Mutating a minibinder against anaerobic ribonucleoside-triphosphate reductase-activating protein

Our target was the bacterial anaerobic ribonucleoside-triphosphate reductase-activating protein: MSWLNLASWIPCTEVEGPGRRAALWVQGCDKRCIGCCNPGYLKIMERDILSAETMIERLLAAHEEWGLEGVTFLGGEPFLQAQGLAVVAEAVSRAGLSVMTFTGYTLEELNDLSLPGTRGLLAWTDVLVDGPYEALNPDRSRNWVGSTNQRFHYLTDRYNSSIEGVDVPDRQLELRIRDDGRLVFNGWPFLIR

And our starting point was this 63-residue minibinder: MEYKVEETEEGIIVNIFREKDTLRLRVRKNPLPNAFIISEPENDLTKDELEVVKEEIRDKFFP

Predicted starting complex, target first:
Amino acid sequence: MSWLNLASWIPCTEVEGPGRRAALWVQGCDKRCIGCCNPGYLKIMERDILSAETMIERLLAAHEEWGLEGVTFLGGEPFLQAQGLAVVAEAVSRAGLSVMTFTGYTLEELNDLSLPGTRGLLAWTDVLVDGPYEALNPDRSRNWVGSTNQRFHYLTDRYNSSIEGVDVPDRQLELRIRDDGRLVFNGWPFLIR
Amino acid sequence: MEYKVEETEEGIIVNIFREKDTLRLRVRKNPLPNAFIISEPENDLTKDELEVVKEEIRDKFFP
């Protein structure tokens, strides 16, 4: 039985990678990037504990409802939960969905650290975006990344560098009005000043 | 804050007049319930600017 600790998830969004995707933000990060886009997701704490199997059921239901292209893993740090995410990634990949994973580690660090589940998560990831956010090195030329040190790794042939949108990035925010009237948004890394 | 709203076939454009430039925000309705796509050209939004967009979305799509 594999488990996840989620900070948040969205069943369908158009602004967290190519096409319509479900997006998962896991809770907890071992890095302390100044100006991080998700500071509330950094604390290592229990937030929403669920089985990988339950998450798969939710994602496949979202795919049935919305016709998803894929799933995006974000958060705090996905590779701190790579065992559970690898199970999810395999299942959604076998259902035809692409997998995009963001990490504050570099790929070199992931290979060196050998965190539990890393090989499995990488094996079922189509695009890895690696590297910590660096507020002093802003990137305004590519989709979905906030700083120039972040790199796209195309681990399968599902995508290529054209999704990066160099010189014509499709910078978009998605805004939702929740049932309680609260305004929530997600999308390309941004700062509300 | 000084701004103008233009109607489009798919939604609205909110033009916010900043000191040195004009922030032009294209807002279209997303097929997802209660969701909207905001195309941000170059700069982060302030909280006051987001409140303007929020109110105009409410006025246009939830009268």

The site lay along the target strand from Gln172 to Ile177. Nearby were hydrophobic residues, including Leu183, Phe185 and Ile192, and a patch around Cys12, Glu14 and Trp66. All structures and binding outcomes here were computed rather than measured.

Let's begin with Asn43Tyr, in a binder loop. The starting design had no reliable placement on the target, so its contacts were unknown. With tyrosine swapped in, the binder was predicted to bind much as before. The ring only grazed target Arg171, probably too little to matter.

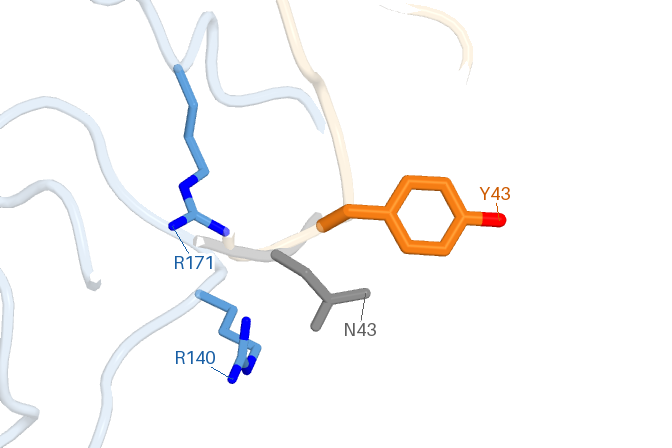
Asn43Tyr near target Arg140 and Arg171, with the old side chain gray, the new one orange and target residues blue. In every panel, a dashed line is a polar contact in that particular model; a bond that most other predictions lack is treated as absent in the text.

The next mutant paired Leu32Glu with Glu40Lys, at loop positions whose original contacts were also unknown. These mutations likely disfavored complex formation, according to the prediction. The placement stayed uncertain, so contacts could not tell us why.

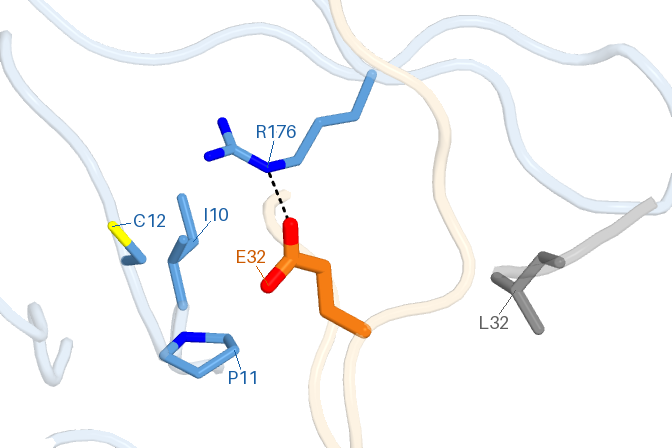
Leu32Glu near target Ile10, Pro11, Cys12 and Arg176, with the old binder laid onto the new pose.

Now, when it came to Leu32Val alone, predicted binding stayed about where it was. The smaller valine rested against target Cys12 and Trp66, with no evident benefit. The start remained the best design so far.

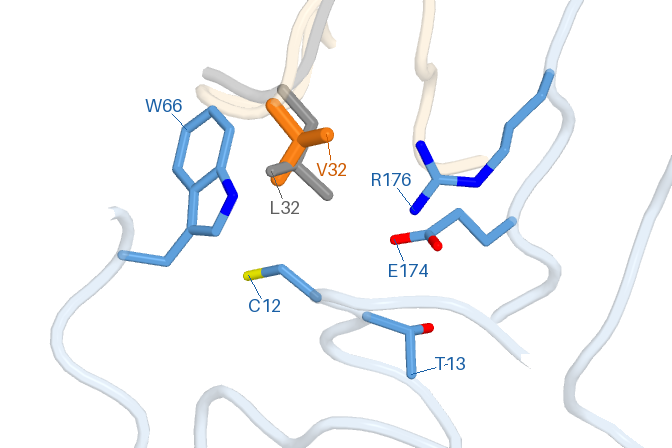
Leu32Val near target Cys12 and Trp66.

Then came Lys54Ala and Asp59Lys in the binder's helix, again with no known earlier contacts. This variant gained a great deal of predicted affinity, and both mutations were carried forward. Ala54 settled against target Leu183, while Lys59 made no lasting contact. A small nonpolar residue plausibly suited that leucine better than a long, charged one, although neither mutation was tried alone.

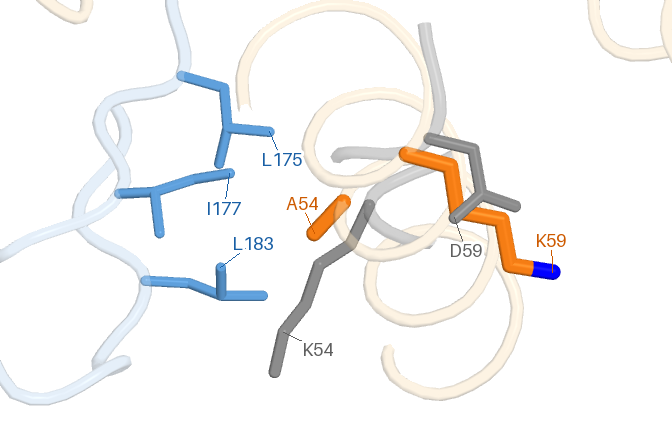
Lys54Ala and Asp59Lys, shown with target Leu175, Ile177 and Leu183.

Asn34Tyr and Ala35Lys changed the entry to the binder's fourth strand. The asparagine had brushed target Leu175, Arg176 and Ile177, and the alanine had lain against target Glu174. What this mutant did to predicted binding, relative to the best design so far, was reduce it sharply. It no longer had a dependable placement, perhaps because one or both larger side chains crowded the target strand.

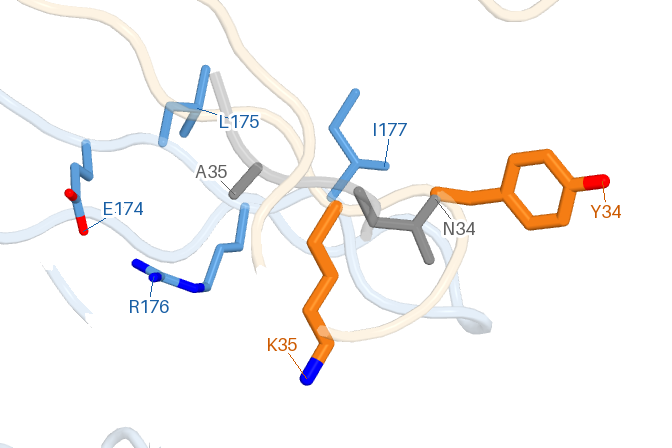
Asn34Tyr and Ala35Lys beside target residues Glu174 to Ile177.

Next were Ile37Arg and Glu42Asp. The strand isoleucine had leaned on target Gln172 and Glu174, while the loop glutamate skimmed target Arg140 and Arg171. With these swapped in, the design ended up a weaker binder in the model. Arg37 hydrogen-bonded to target Gln172 and formed a salt bridge with target Glu14, while Asp42 just reached target Arg140. But binder Arg28 lost its own bridge to Glu14, so the arginines may have competed for that charge.

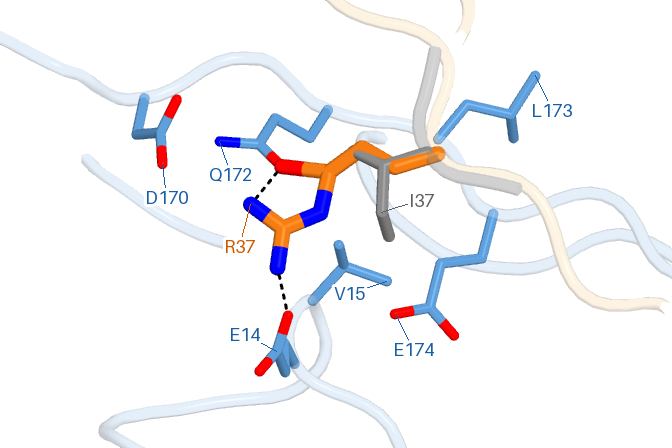
Ile37Arg with target Glu14, Gln172 and Glu174.

Consider Pro41Lys with Lys47Met. The loop proline had no persistent contact, and the helix lysine had only grazed target Ile192. In the model, the pair likely favored complex formation, and both joined the best design so far. Lys41 made a backbone hydrogen bond to target Arg171, and Met47 nestled against target Phe185. Either could have helped, the latter by matching a flexible, nonpolar side chain to an aromatic ring.

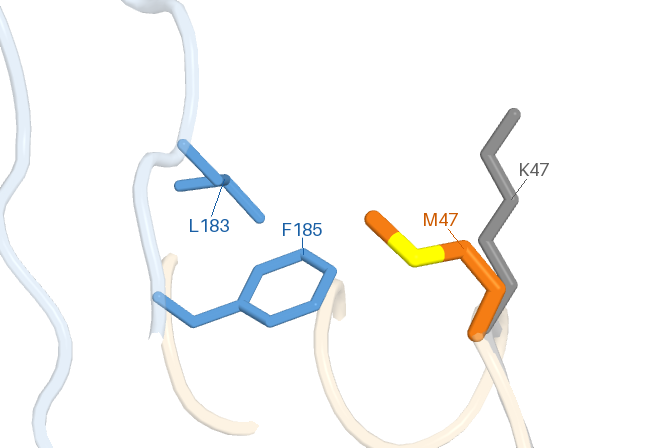
Lys47Met near target Leu183 and Phe185.

Asn30Ala replaced a loop residue that had hydrogen-bonded to target Glu174. When it came to this mutant, predicted binding got much better, and the alanine was kept. It sat against Glu174, and its binder neighbor Pro31 gained contacts with target Cys12, Glu14 and Arg20. The smaller side chain probably let the loop settle closer. Notice that a hydrogen bond can be worth less than a close fit, since polar groups must give up water to form it.

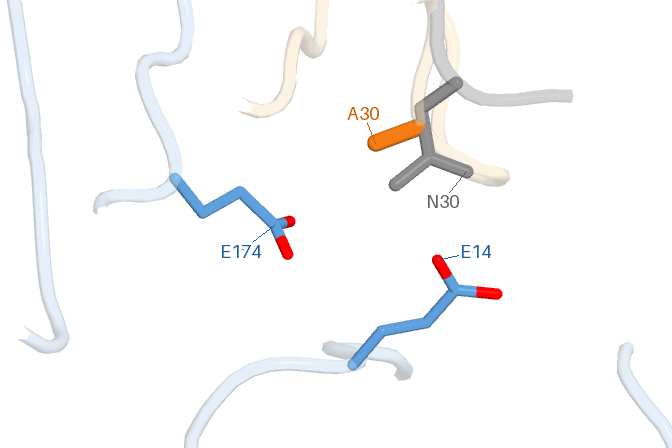
Asn30Ala with target Glu14 and Glu174.

Phe36Trp and Glu40Asp altered residues whose backbones hydrogen-bonded to those of target Leu175 and Arg171, respectively. This variant roughly kept its predicted affinity and was not adopted. Both bonds survived, Trp36 reached target Ile177, and binder Ile37 met target Glu14. Preserving an aromatic and an acid may have been enough, with the added contacts bringing no clear return.

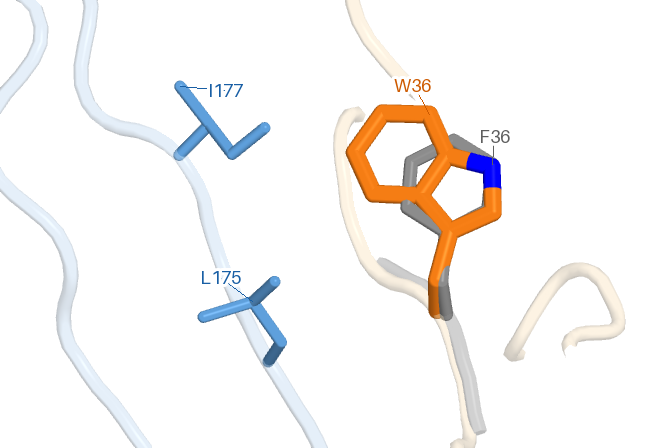
Phe36Trp beside target Leu175 and Ile177.

Leu32Val then returned, alongside Asn43Arg. By now the leucine lay against target Pro11, Cys12 and Trp66, and the asparagine brushed target Trp188. What this mutant did to modelled binding was reduce it. Valine missed Pro11, binder Pro31 lost Cys12, and Arg43 sat just within reach of target Arg171. Looser packing or neighboring positive charges could have been responsible. Valine's earlier neutral result, in a poorly placed binder, could not settle which.

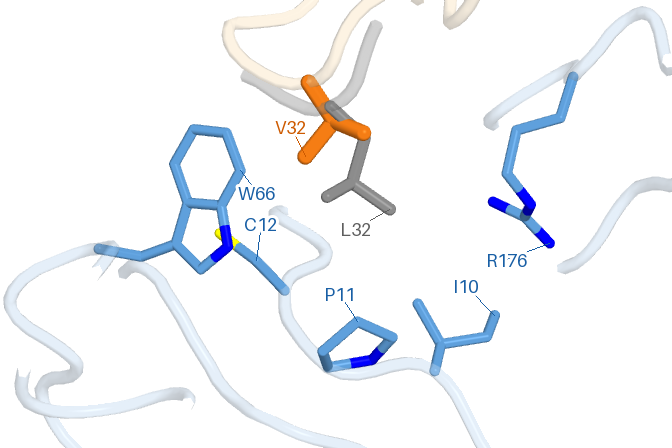
Leu32Val with target Pro11, Cys12 and Trp66.

Leu45Ile changed a loop residue whose backbone hydrogen-bonded to that of target Ile192. With isoleucine swapped in, the mutant was expected to bind much like the best design so far, so leucine stayed. The bond gave way to contact with target Phe190, possibly an even trade.

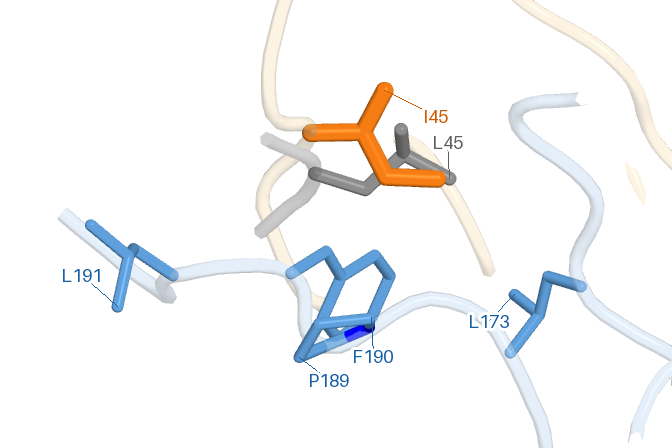
Leu45Ile near target Leu173, Phe190 and Leu191.

Glu40Ala and Glu42Asn removed two loop charges. Glu40 had bonded to target Arg171 backbone to backbone, and Glu42 had lightly touched target Arg140 and Arg171. The mutations likely left modelled complex formation unaffected, and were set aside. Those contacts persisted, suggesting that neither acid was essential.

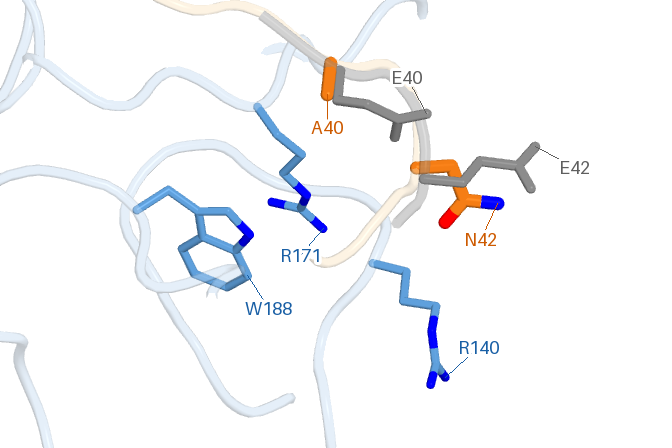
Glu40Ala and Glu42Asn with target Arg140, Arg171 and Trp188.

Asp44Glu lengthened a loop residue that had formed a salt bridge with target Arg171 and rested on target Phe190 and Ile192. When it came to this change, computed binding stayed about level, and aspartate was retained. Glutamate kept the packing without the bridge, so that charge pair may have contributed little.

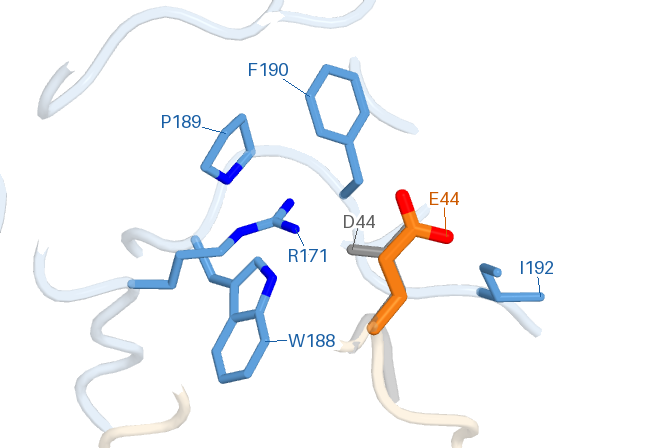
Asp44Glu with target Arg171, Phe190 and Ile192.

Phe36Leu and Glu40Arg revisited the residues paired with the backbones of target Leu175 and Arg171. This variant lost a great deal of predicted affinity. Both bonds held, but binder Ile37 left target Glu174 and binder Met47 left target Phe185, while new contacts appeared at target Glu14, Arg140 and Ile177. Losing the aromatic ring, or placing a positive charge beside Arg171, may have shifted the binder.

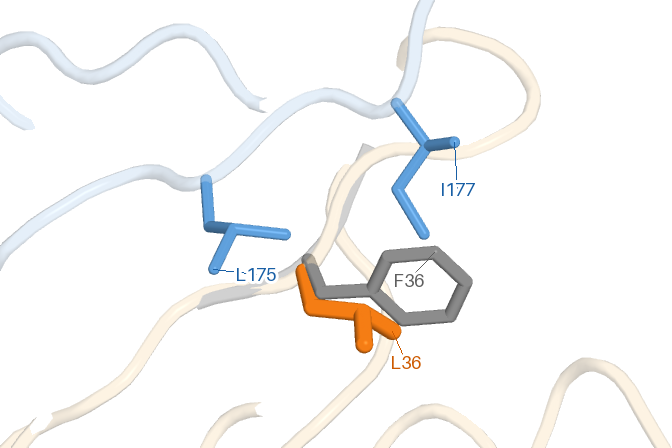
Phe36Leu beside target Leu175 and Ile177.

Another mutant combined Pro31Gln with Phe36Val. The proline had fitted against target Cys12, Glu14, Arg20 and Trp66, and the phenylalanine had its backbone bond to target Leu175. What this pair did to predicted binding was reduce it severely. Gln31 hydrogen-bonded to Glu14 and Arg20 but gave up Cys12 and Trp66, while Val36 kept the backbone bond and leaned on Leu175. Binder Leu32 also lost target Pro11, and binder Ile57 lost target Ile177. The new contacts perhaps could not replace the rigid proline, the aromatic ring, or both.

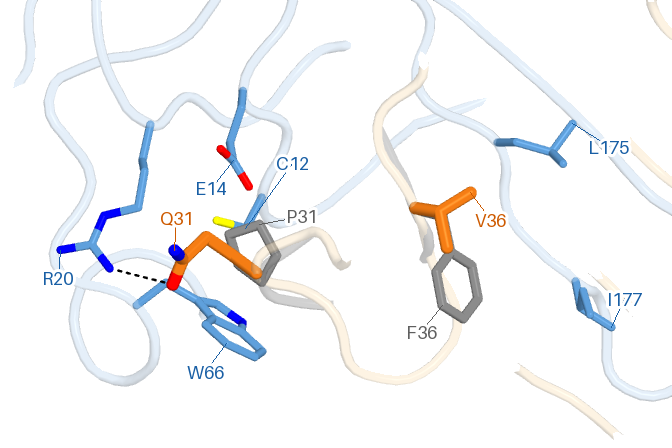
Pro31Gln and Phe36Val with target Cys12, Glu14, Arg20, Trp66 and Leu175.

Now take Ile37Leu with Phe62Ser. The isoleucine had contacted target Gln172 and Glu174, and the phenylalanine, in the binder's tail, had skimmed target Ile177. With both swapped in, predicted binding ended up about the same, and neither was kept. Leu37 retained Gln172, and Ser62 had no stable contact. Target Ile192 lost binder Asp44 and Leu45 but gained binder Met47, which may have compensated.

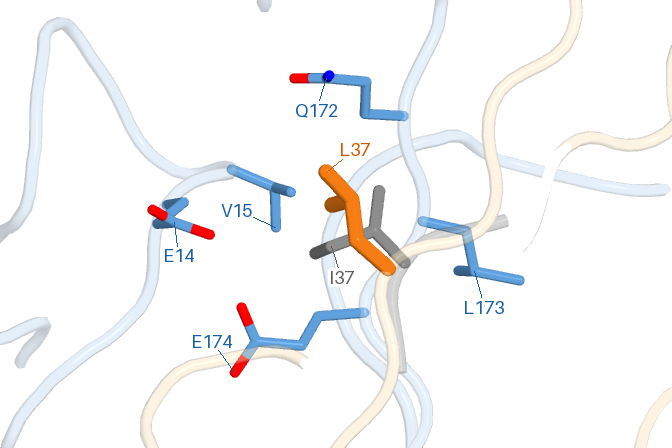
Ile37Leu with target Glu14, Gln172 and Glu174.

So the best design overall carried Asn30Ala, Pro41Lys, Lys47Met, Lys54Ala and Asp59Lys. It had a confidently modelled interface and was predicted to bind far better than the start.

Here is its sequence: MEYKVEETEEGIIVNIFREKDTLRLRVRKAPLPNAFIISEKENDLTMDELEVVAEEIRKKFFP

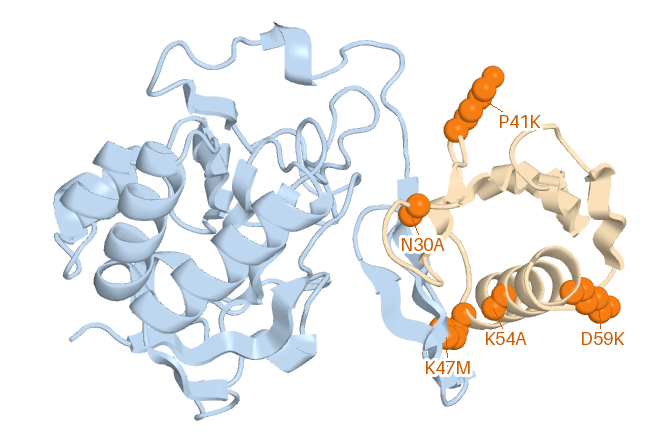
The whole final complex, with the target pale blue, the binder pale orange and side chains that differ from the start as orange spheres.

What, then, did this target want? The predictions favored a binder strand paired with the target's own, through backbone hydrogen bonds from binder positions 34, 36, 38 and 40 to target Ile177, Leu175, Leu173 and Arg171. Along that strand they favored an aromatic at 36 and a branched hydrophobic residue at 37. Beside it they favored a nonpolar helix face, with binder Met47, Leu50, a small Ala54 and Ile57 covering the target surface around Leu175, Ile177, Leu183 and Phe185.

In the binder loop before the strand, the clearest preference was for alanine over asparagine at 30. Pro31 and Leu32 then fitted the target's Cys12 and Trp66 patch, while binder Arg28 paired with target Glu14. At the other end, binder positions 44 and 45 held the target's tail and tolerated conservative changes.

The things to avoid were less certain, because they came from paired mutations. Still, the predictions leaned against bulky residues at binder positions 34 and 35, positive charge at 37 or 40, a shorter or charged residue at 32, and giving up the rings at 31 and 36.